Design review of an antibody Fv against a Pseudomonas RelE/StbE toxin

The target is a Pseudomonas type II toxin-antitoxin system mRNA interferase toxin of the RelE/StbE family.

Target sequence: MFKIQTTEQFRADFRLQLSRGPDLAAFKDVVRHLEKQLPLPPRHCDGQLVGAPGRWCCLVSYDWWLIYQCDIRAGAITLEQTGPHSYLFE

Starting VH and VL, each numbered sequentially along its chain: VH: QVQLVQSGAEVKKPGSSVKVSCKASGYTSKYDFISWVRQAPGQGLEYLGIIRPSFGMVNYNEKFKGRVTITADKSTSTAYMELSSLRSEDTAVYYCARGVLGYDRPGYGMDVWGQGTMVTVSS VL: DVVMTQSPLSLPVTLGQPASISCRSSQSPVDEDDDNYLYWFQQRPGQSPRRLIYEVSNRDSGVPDRFSGSGSGTDFTLKISRVEAEDVGVYYCMQEVGSQRTFGQGTKLEIK

In silico complex, binder last:
Amino acid sequence: MFKIQTTEQFRADFRLQLSRGPDLAAFKDVVRHLEKQLPLPPRHCDGQLVGAPGRWCCLVSYDWWLIYQCDIRAGAITLEQTGPHSYLFE
Amino acid sequence: QVQLVQSGAEVKKPGSSVKVSCKASGYTSKYDFISWVRQAPGQGLEYLGIIRPSFGMVNYNEKFKGRVTITADKSTSTAYMELSSLRSEDTAVYYCARGVLGYDRPGYGMDVWGQGTMVTVSS
Amino acid sequence: DVVMTQSPLSLPVTLGQPASISCRSSQSPVDEDDDNYLYWFQQRPGQSPRRLIYEVSNRDSGVPDRFSGSGSGTDFTLKISRVEAEDVGVYYCMQEVGSQRTFGQGTKLEIK
Repeated sequence: MFKIQTTEQFRADFRLQLSRGPDLAAFKDVVRHLEKQLPLPPRHCDGQLVGAPGRWCCLVSYDWWLIYQCDIRAGAITLEQTGPHSYLFE
Repeated sequence: QVQLVQSGAEVKKPGSSVKVSCKASGYTSKYDFISWVRQAPGQGLEYLGIIRPSFGMVNYNEKFKGRVTITADKSTSTAYMELSSLRSEDTAVYYCARGVLGYDRPGYGMDVWGQGTMVTVSS
Repeated sequence: DVVMTQSPLSLPVTLGQPASISCRSSQSPVDEDDDNYLYWFQQRPGQSPRRLIYEVSNRDSGVPDRFSGSGSGTDFTLKISRVEAEDVGVYYCMQEVGSQRTFGQGTKLEIK
């Protein structure tokens, strides 16, 4: 099982996201897949960020994205940023 | 209606590279993504990879082990697929195909296909 | 590595008769939703592929209702209730698992 870590930015982002009443069950399921190194289902649109080795992005639920780092050597997933598309990419 | 128009046929020598373009026109969304698929003569379809330009995201078929590079230019609505270290078995028609990203949109992938680009690798 | 196996590979059919194409995945679903990401494509001679069915059983717009898809787990089927001359071509299944997409070998449908 991979260790799940968070950044200060993620924790701030997550608090903001919580204020929107989000689908927490979907978020927990995404984290479970990452922790177990299971492929995320295609609905989560998991993919690598261009020009950022080891950084990934996936869709948690409607307009809720998660950016994470996967460090295979350390056996760790670091949750780095989360939120709507406009917040993360615009 | 969306159309995908690909660049023209190419003849290449073994060991070289090819870069195929795919331009989207018509009604497009910033959530569109482009997949690449190839078909060797008389053979079936083989997935190469995908790009989601508005998110800066890519995925590749591991079979190609870094020989495939997929990029996009958002300002021209054009995706590119480059295949390096070409071999005779890379001779195929290369297709791009569009999908629309969205939790509320059923049928996420490959609903519109380009016309195909023939790449011939010969000495 | 997912392998998609179609049968038959060659399917001669009399006009007006039904046709059935099987697609089998080598990998059991990891998540109960994984088998929902199964697609069917038609490729007419000399043309690009065209999507017929998405997510196992949903027809795309403009696809005749004589086409239907079904299945679950590792076994999926495309049926044509009454084959017409325009149905000649090669049919491919495709499954998405994670970020991987795998096509079957194709089934060539011909009119006898």

Every structure and binding outcome described here comes from prediction, and none has been measured.

Trial 1 makes VH F55W, V58T and N59V, and is predicted to diminish binding greatly. In the starting design, VH Phe55 rests against target Trp65, His85 and Phe89, while VH Val58 lies on target Val50 and forms a backbone hydrogen bond with target Gln48. VH Asn59 makes only glancing contact. The variant has no reliable pose, so crowding by tryptophan or a poorer nonpolar contact from threonine are only possible explanations. The starting design remains the running best.

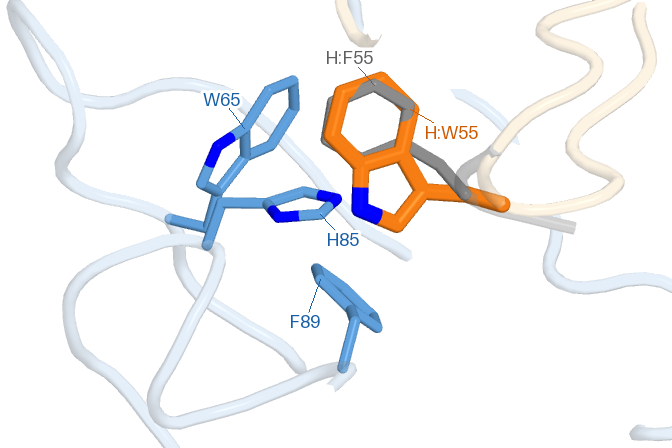
VH F55W beside target Trp65, His85 and Phe89, with the old side chain gray, the new one orange and target residues blue. Each close-up shows one of several predicted models, with close polar atoms joined by dashes; the text goes by what most predictions agree on, which may be fewer bonds.

Trial 2 combines VH M57W, N59T and D104L, and the calculation strongly disfavors it. VH Met57 originally fits against target Gly47 and Cys57, whereas VH Asn59 and Asp104 only skim the surface. The mutant cannot be placed with confidence. A rigid indole may be too large for the space that flexible methionine occupies, but the three mutations cannot be judged separately.

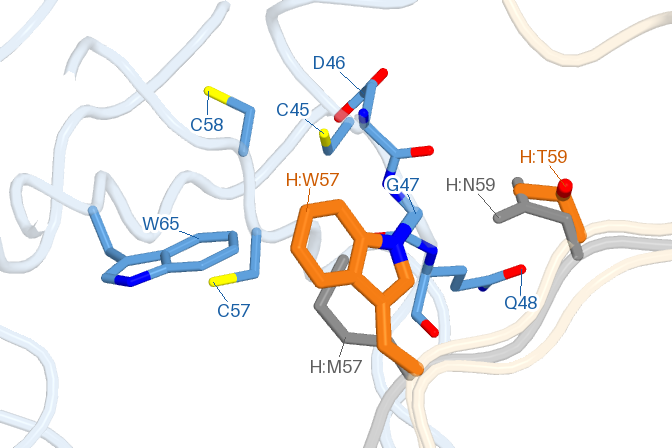
VH M57W and N59T near target Asp46, Gly47, Gln48, Cys57 and Trp65.

Trial 3, VL G98M alone, is predicted to bind worse. VL Gly98 sits at the edge of contact with target Pro39, Leu40 and Pro42, and with methionine there no dependable complex emerges. The position may lack room for a side chain, or the loop may need a backbone shape that glycine adopts easily.

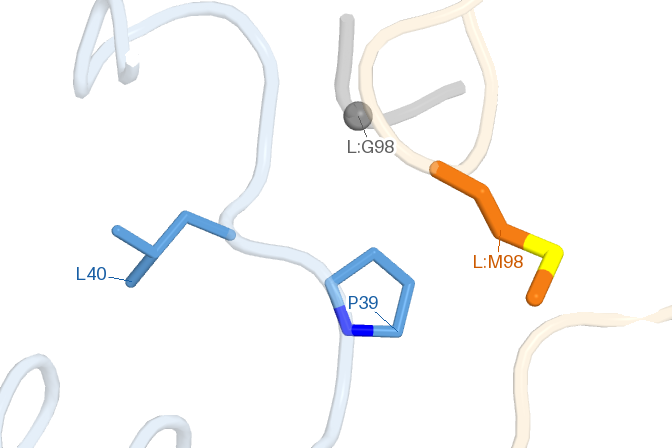
VL G98M next to target Pro39 and Leu40.

In trial 4, VH F55Y and N59T with VL G98V are predicted to be very harmful. Tyrosine adds a hydroxyl where VH Phe55 meets target Trp65, His85 and Phe89, and the other mutations put branched side chains at lightly contacting positions. No trustworthy pose results. Losing VL Gly98 may contribute, as in trial 3, though the VH mutations could also matter.

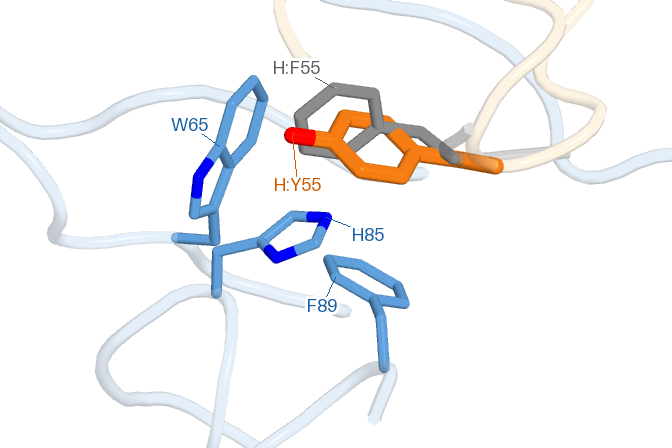
VH F55Y with target Trp65, His85 and Phe89.

Trial 5 introduces VL D33F, which is disfavored by the calculation. VL Asp33 has no consistent partner, and phenylalanine only brushes target Arg43. Elsewhere, VH Lys30 gains contact with target His85 and VH Tyr31 with target Trp65. These gains do not explain the decline, and the starting design stays the running best.

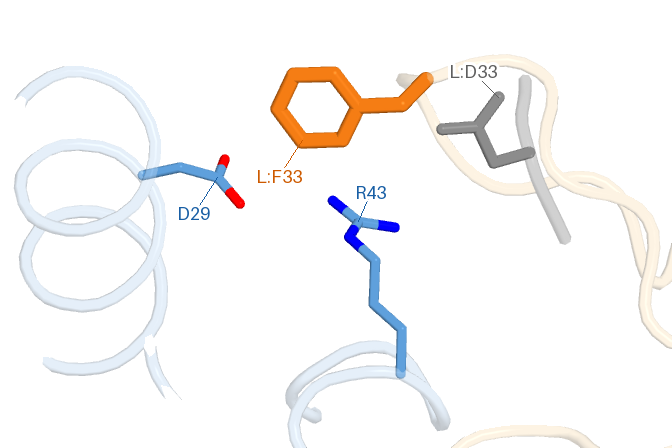
VL D33F near target Asp29 and Arg43, with the old binder laid onto the new pose.

Trial 6 brings together VH R52Y, M57I and V58I, and is predicted to boost binding. VH Tyr52 lies against target Cys45, as arginine did. VH Ile57 keeps the contacts with target Gly47 and Cys57 and also reaches target Trp65. VH Ile58 retains the backbone hydrogen bond to target Gln48 and now presses against that residue as well as target Val50. VH Phe55 loses target Phe89. Compact, branched side chains plausibly fit this strand surface more closely, although no single mutation can take the credit. All three enter the running best.

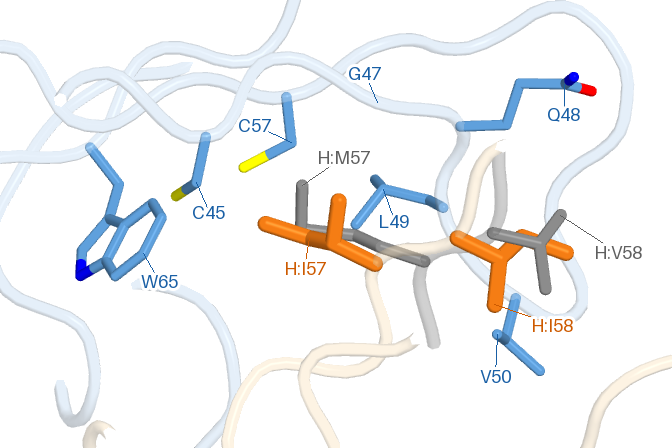
VH M57I and V58I against target Gly47, Gln48, Val50, Cys57 and Trp65.

Trial 7 pairs VH I58L with VL S99T, and the calculation favors it. VH Leu58 keeps the backbone bond to target Gln48 and the contact with target Val50, but no longer fits closely against the glutamine. VL Thr99 grazes target Asp46 and Trp56, where serine grazed only the former. VL Tyr37 regains a hydrogen bond to the backbone of target Arg43, and VL Val97 meets target Pro39, so the benefit may come from how VL settles. This becomes the running best.

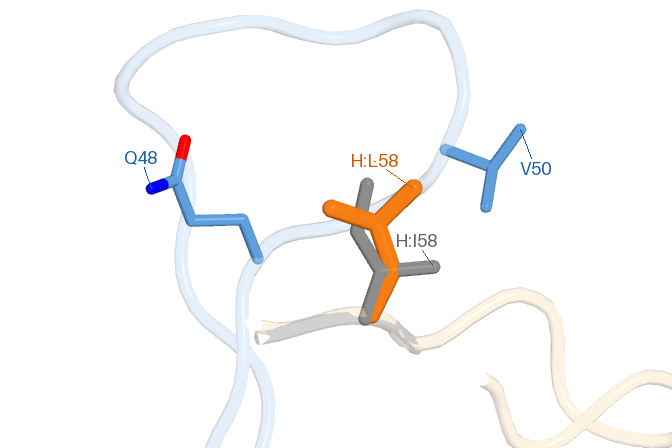
VH I58L beside target Gln48 and Val50.

Trial 8, with VH L58I and VL D33Y, is predicted to bind worse. VH Ile58 makes the same contacts as leucine, with target Gln48 and Val50. VL Tyr33 replaces an unengaged aspartate but only just reaches target Asp29 and Arg43. As in trial 5, an aromatic ring here finds little to rest on, though the contacts show no clear cause for the loss.

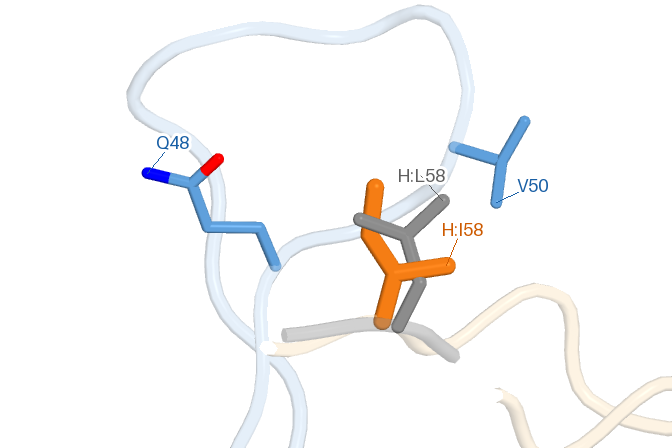
VH L58I with target Gln48 and Val50.

Trial 9 makes VH S54G together with VH L58I and VL D33Y, and is predicted to be harmful. VH Gly54, like serine, is in marginal contact with target His85. VH Ile58 adds close contact with target Gln48, while VL Tyr33 finds no steady partner. The contacts again leave the decline unexplained, and the trial 7 design remains the running best.

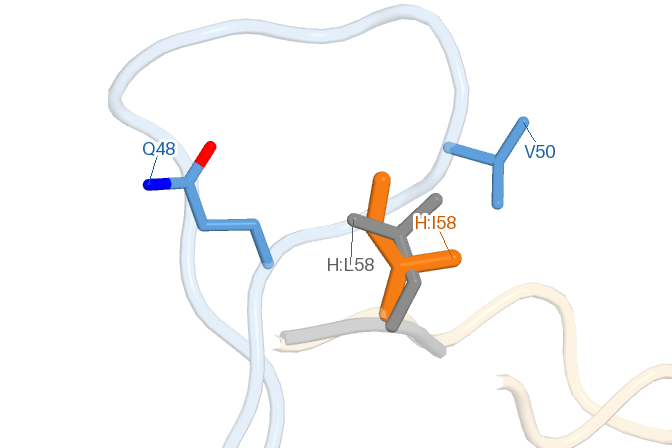
VH L58I alongside target Gln48 and Val50.

In trial 10, VH I57Y with VL V30Y and R101Y is predicted to diminish binding sharply. Beforehand, VH Ile57 nestles among target Gly47, Cys57 and Trp65, VL Val30 lies on target Leu38 and Pro39, and VL Arg101 grazes target Pro42. The variant has no credible placement. Tyrosine may be too bulky for either aliphatic site, which for VH position 57 would agree with trial 2.

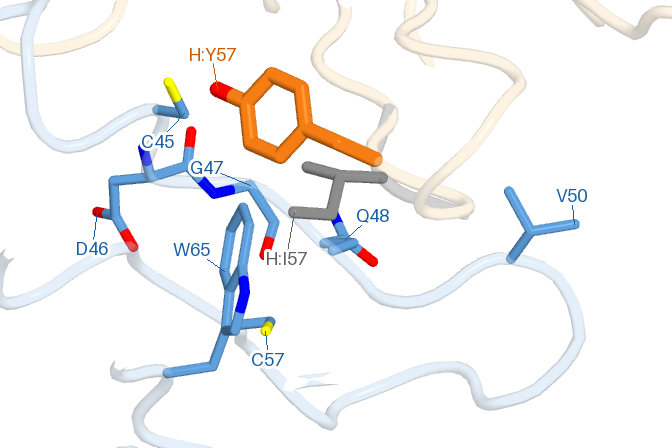
VH I57Y near target Gly47, Cys57 and Trp65, with the variant laid onto the earlier design's pose.

Trial 11 tests VL P29S, which is predicted to be harmless, leaving binding about the same. Neither proline nor serine makes lasting contact with the target, and the loop apparently does not depend on proline's rigidity. The mutation is not carried forward.

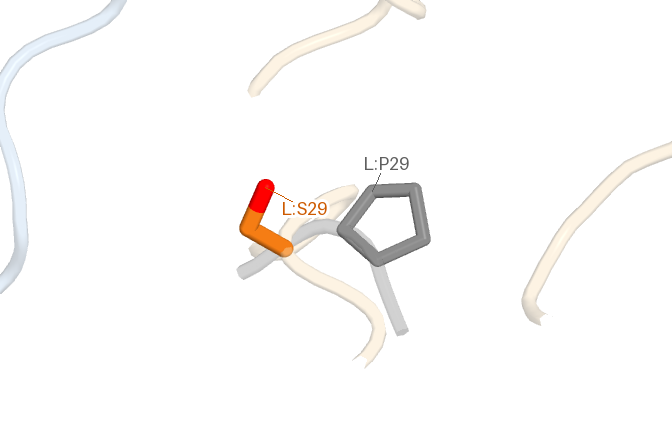
VL P29S, with no target residue close enough to be drawn.

Trial 12 combines VH L58I and D104G with VL D33Y, and is predicted to bind better. VH Ile58 adds close contact with target Gln48. VH Gly104 lightly touches target Arg43, Leu59, Ser61 and Tyr62, where aspartate had no steady contact, and neighboring VH Tyr103 gains a hydrogen bond to target Trp65. VL Tyr33 now lies against target Pro41 and Arg43 and hydrogen bonds to target Asp29. VL Asp31 is no longer close to the like charge of target Asp29, while VL Asp34 loses contact with target Pro41.

This variant differs from trial 8 only by VH D104G, so that mutation makes the difference in this background. Removing the charged side chain, or freeing the backbone, may let the VH loop approach the target and give VL Tyr33 a place to settle. All three mutations pass into the running best.

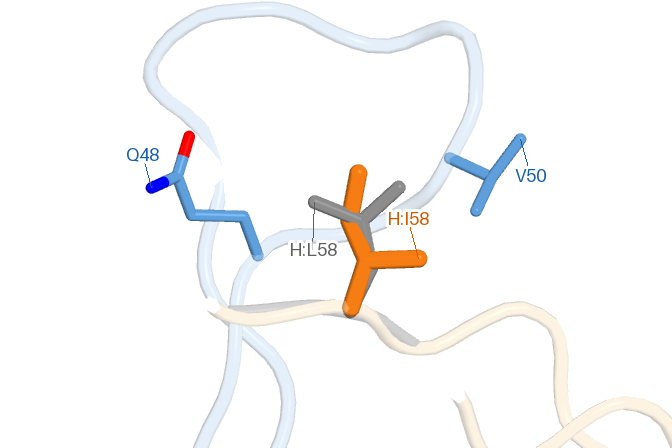
VH L58I next to target Gln48 and Val50.

Trial 13, VH Y52I with I57Y, is heavily disfavored by the calculation. In the running best, VH Tyr52 covers target Cys45 and VH Ile57 contacts target Gly47, Cys57 and Trp65. Exchanging the two side chains leaves no reliable pose, which suggests that the placement of bulk matters more than overall hydrophobicity. An aromatic residue at VH position 57 is again suspect, though not isolated.

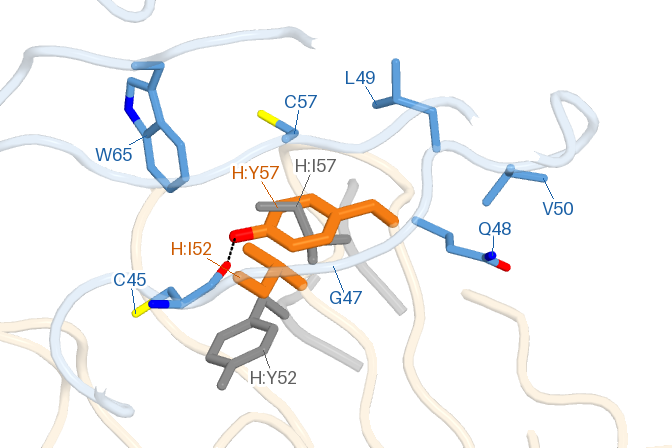
VH I57Y and Y52I near target Cys45, Gly47, Cys57 and Trp65.

Trial 14 makes the single mutation VL E32F, and it is predicted to be helpful. VL Glu32 only skims target Pro41, whereas phenylalanine lies against Asp29 and His33 on a target helix. The backbone of VH Gly104 also gains a hydrogen bond to target Arg43. The ring probably helps by covering helix surface while removing a negative charge from an acidic loop near target Asp29. This variant becomes the running best.

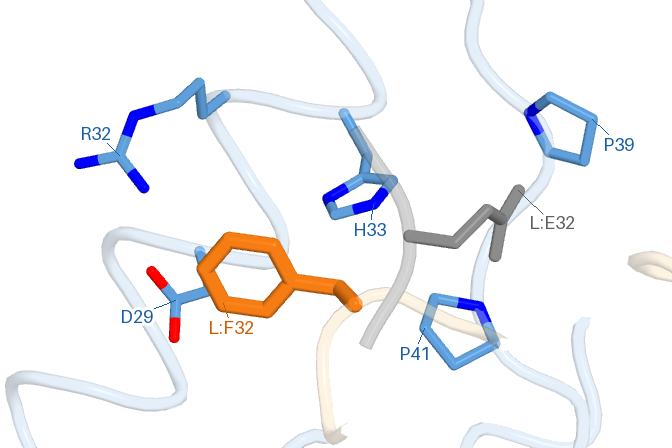
VL E32F with target Asp29, Arg32, His33, Pro39 and Pro41.

With VH Y52S and S54L, trial 15 is predicted to bind far worse. VH Tyr52 had covered target Cys45, and VH Ser54 had only grazed target His85. The new complex is too uncertain to read. Serine may be too short to replace tyrosine or arginine at VH position 52, as isoleucine may have been in trial 13, but crowding by VH Leu54 is also possible.

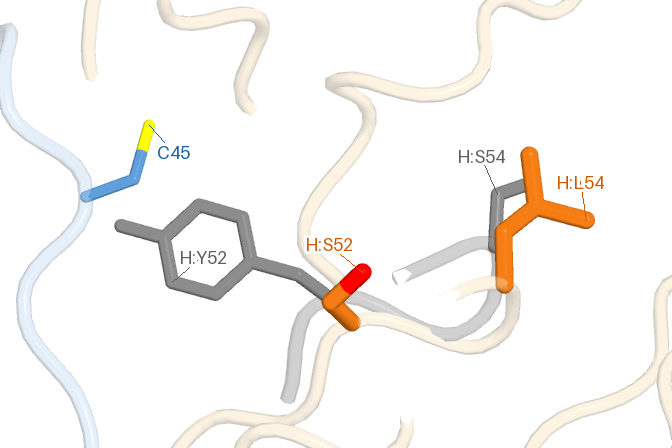
VH S54L and Y52S near target Cys45.

Trial 16 introduces VH G56W, Y103N and P106Y, which together are predicted to diminish binding severely. VH Trp56 keeps glycine's backbone hydrogen bond with target Val50 and also leans on that residue. VH Tyr106 contacts target Arg43, as proline did. VH Tyr103, however, had rested on target Leu59, Tyr62, Asp63 and Trp65, hydrogen bonding to the aspartate and tryptophan, and asparagine merely brushes target Tyr62. The bond from VH Gly104 to target Arg43 also disappears. Loss of VH Tyr103 is the likeliest cause, though it is not tested alone.

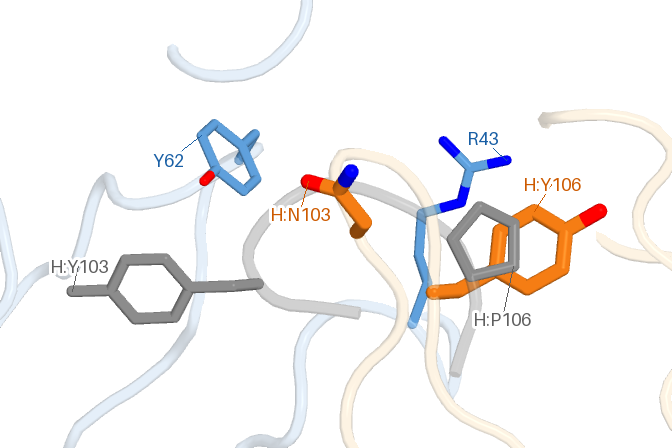
VH Y103N and P106Y near target Arg43 and Tyr62, with the old binder laid onto the new pose.

Trial 17 pairs VH I58Q with VL Y37R, and is predicted to be very harmful. VH Ile58 had lain against target Gln48 and Val50, and VL Tyr37 against target Pro42. No convincing pose remains. Both mutations put strongly polar groups at largely nonpolar contacts, and the new arginine might also be repelled by target Arg43. Neither is kept.

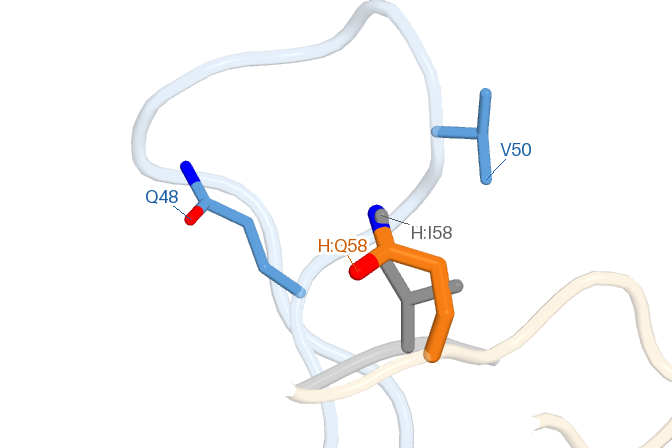
VH I58Q beside target Gln48 and Val50.

The overall best is the trial 14 design, which is predicted to bind far better than the start and has a confidently modelled interface. It carries VH R52Y, M57I, V58I and D104G, and VL E32F, D33Y and S99T.

Final VH and VL: VH: QVQLVQSGAEVKKPGSSVKVSCKASGYTSKYDFISWVRQAPGQGLEYLGIIYPSFGIINYNEKFKGRVTITADKSTSTAYMELSSLRSEDTAVYYCARGVLGYGRPGYGMDVWGQGTMVTVSS VL: DVVMTQSPLSLPVTLGQPASISCRSSQSPVDFYDDNYLYWFQQRPGQSPRRLIYEVSNRDSGVPDRFSGSGSGTDFTLKISRVEAEDVGVYYCMQEVGTQRTFGQGTKLEIK

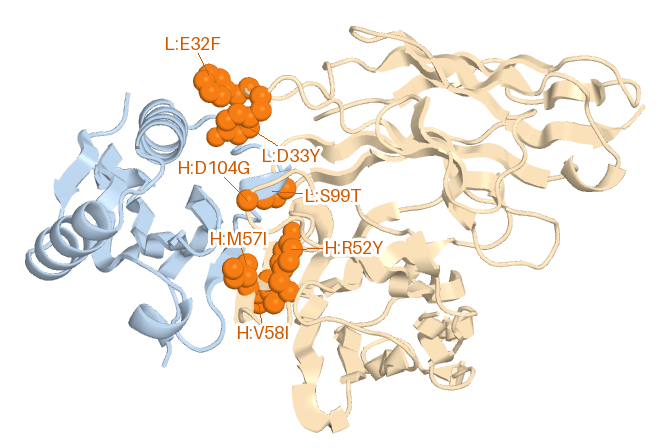
The whole final complex, with the target pale blue, the binder pale orange and side chains that differ from the start as orange spheres.

Along the target strand around Gln48, the predictions favor backbone pairing supported by compact hydrophobic side chains. VH Gly56 and Ile58 hydrogen bond to the backbones of target Val50 and Gln48, and VH Asn59 to that of target Asp46. Isoleucine suits VH position 57, and either isoleucine or leucine serves at 58. Aromatic rings flank them, with VH Tyr52 on target Cys45 and VH Phe55 on target Trp65 and His85.

Around target Tyr62 and Trp65, the favored designs keep the ring and hydroxyl of VH Tyr103, with glycine beside it at VH position 104. In VL, the predictions favor Phe32 against the target helix, Tyr37 on target Pro42, and Asp35 in a salt bridge with target Arg43. VL Tyr33 ends up against target Pro41, Arg43 and His44, hydrogen bonding to the histidine, but it appears in a favored design only alongside VH Gly104.

The predictions argue against methionine at VL position 98 and against an aromatic residue at VL position 33 while VH Asp104 remains. With less certainty, because these mutations come in groups, they also disfavor aromatics at VH position 57, larger rings at VH 55, branched replacements for VH Asn59, smaller residues at VH 52 or 103, and polar or charged substitutes for VH Ile58 and VL Tyr37.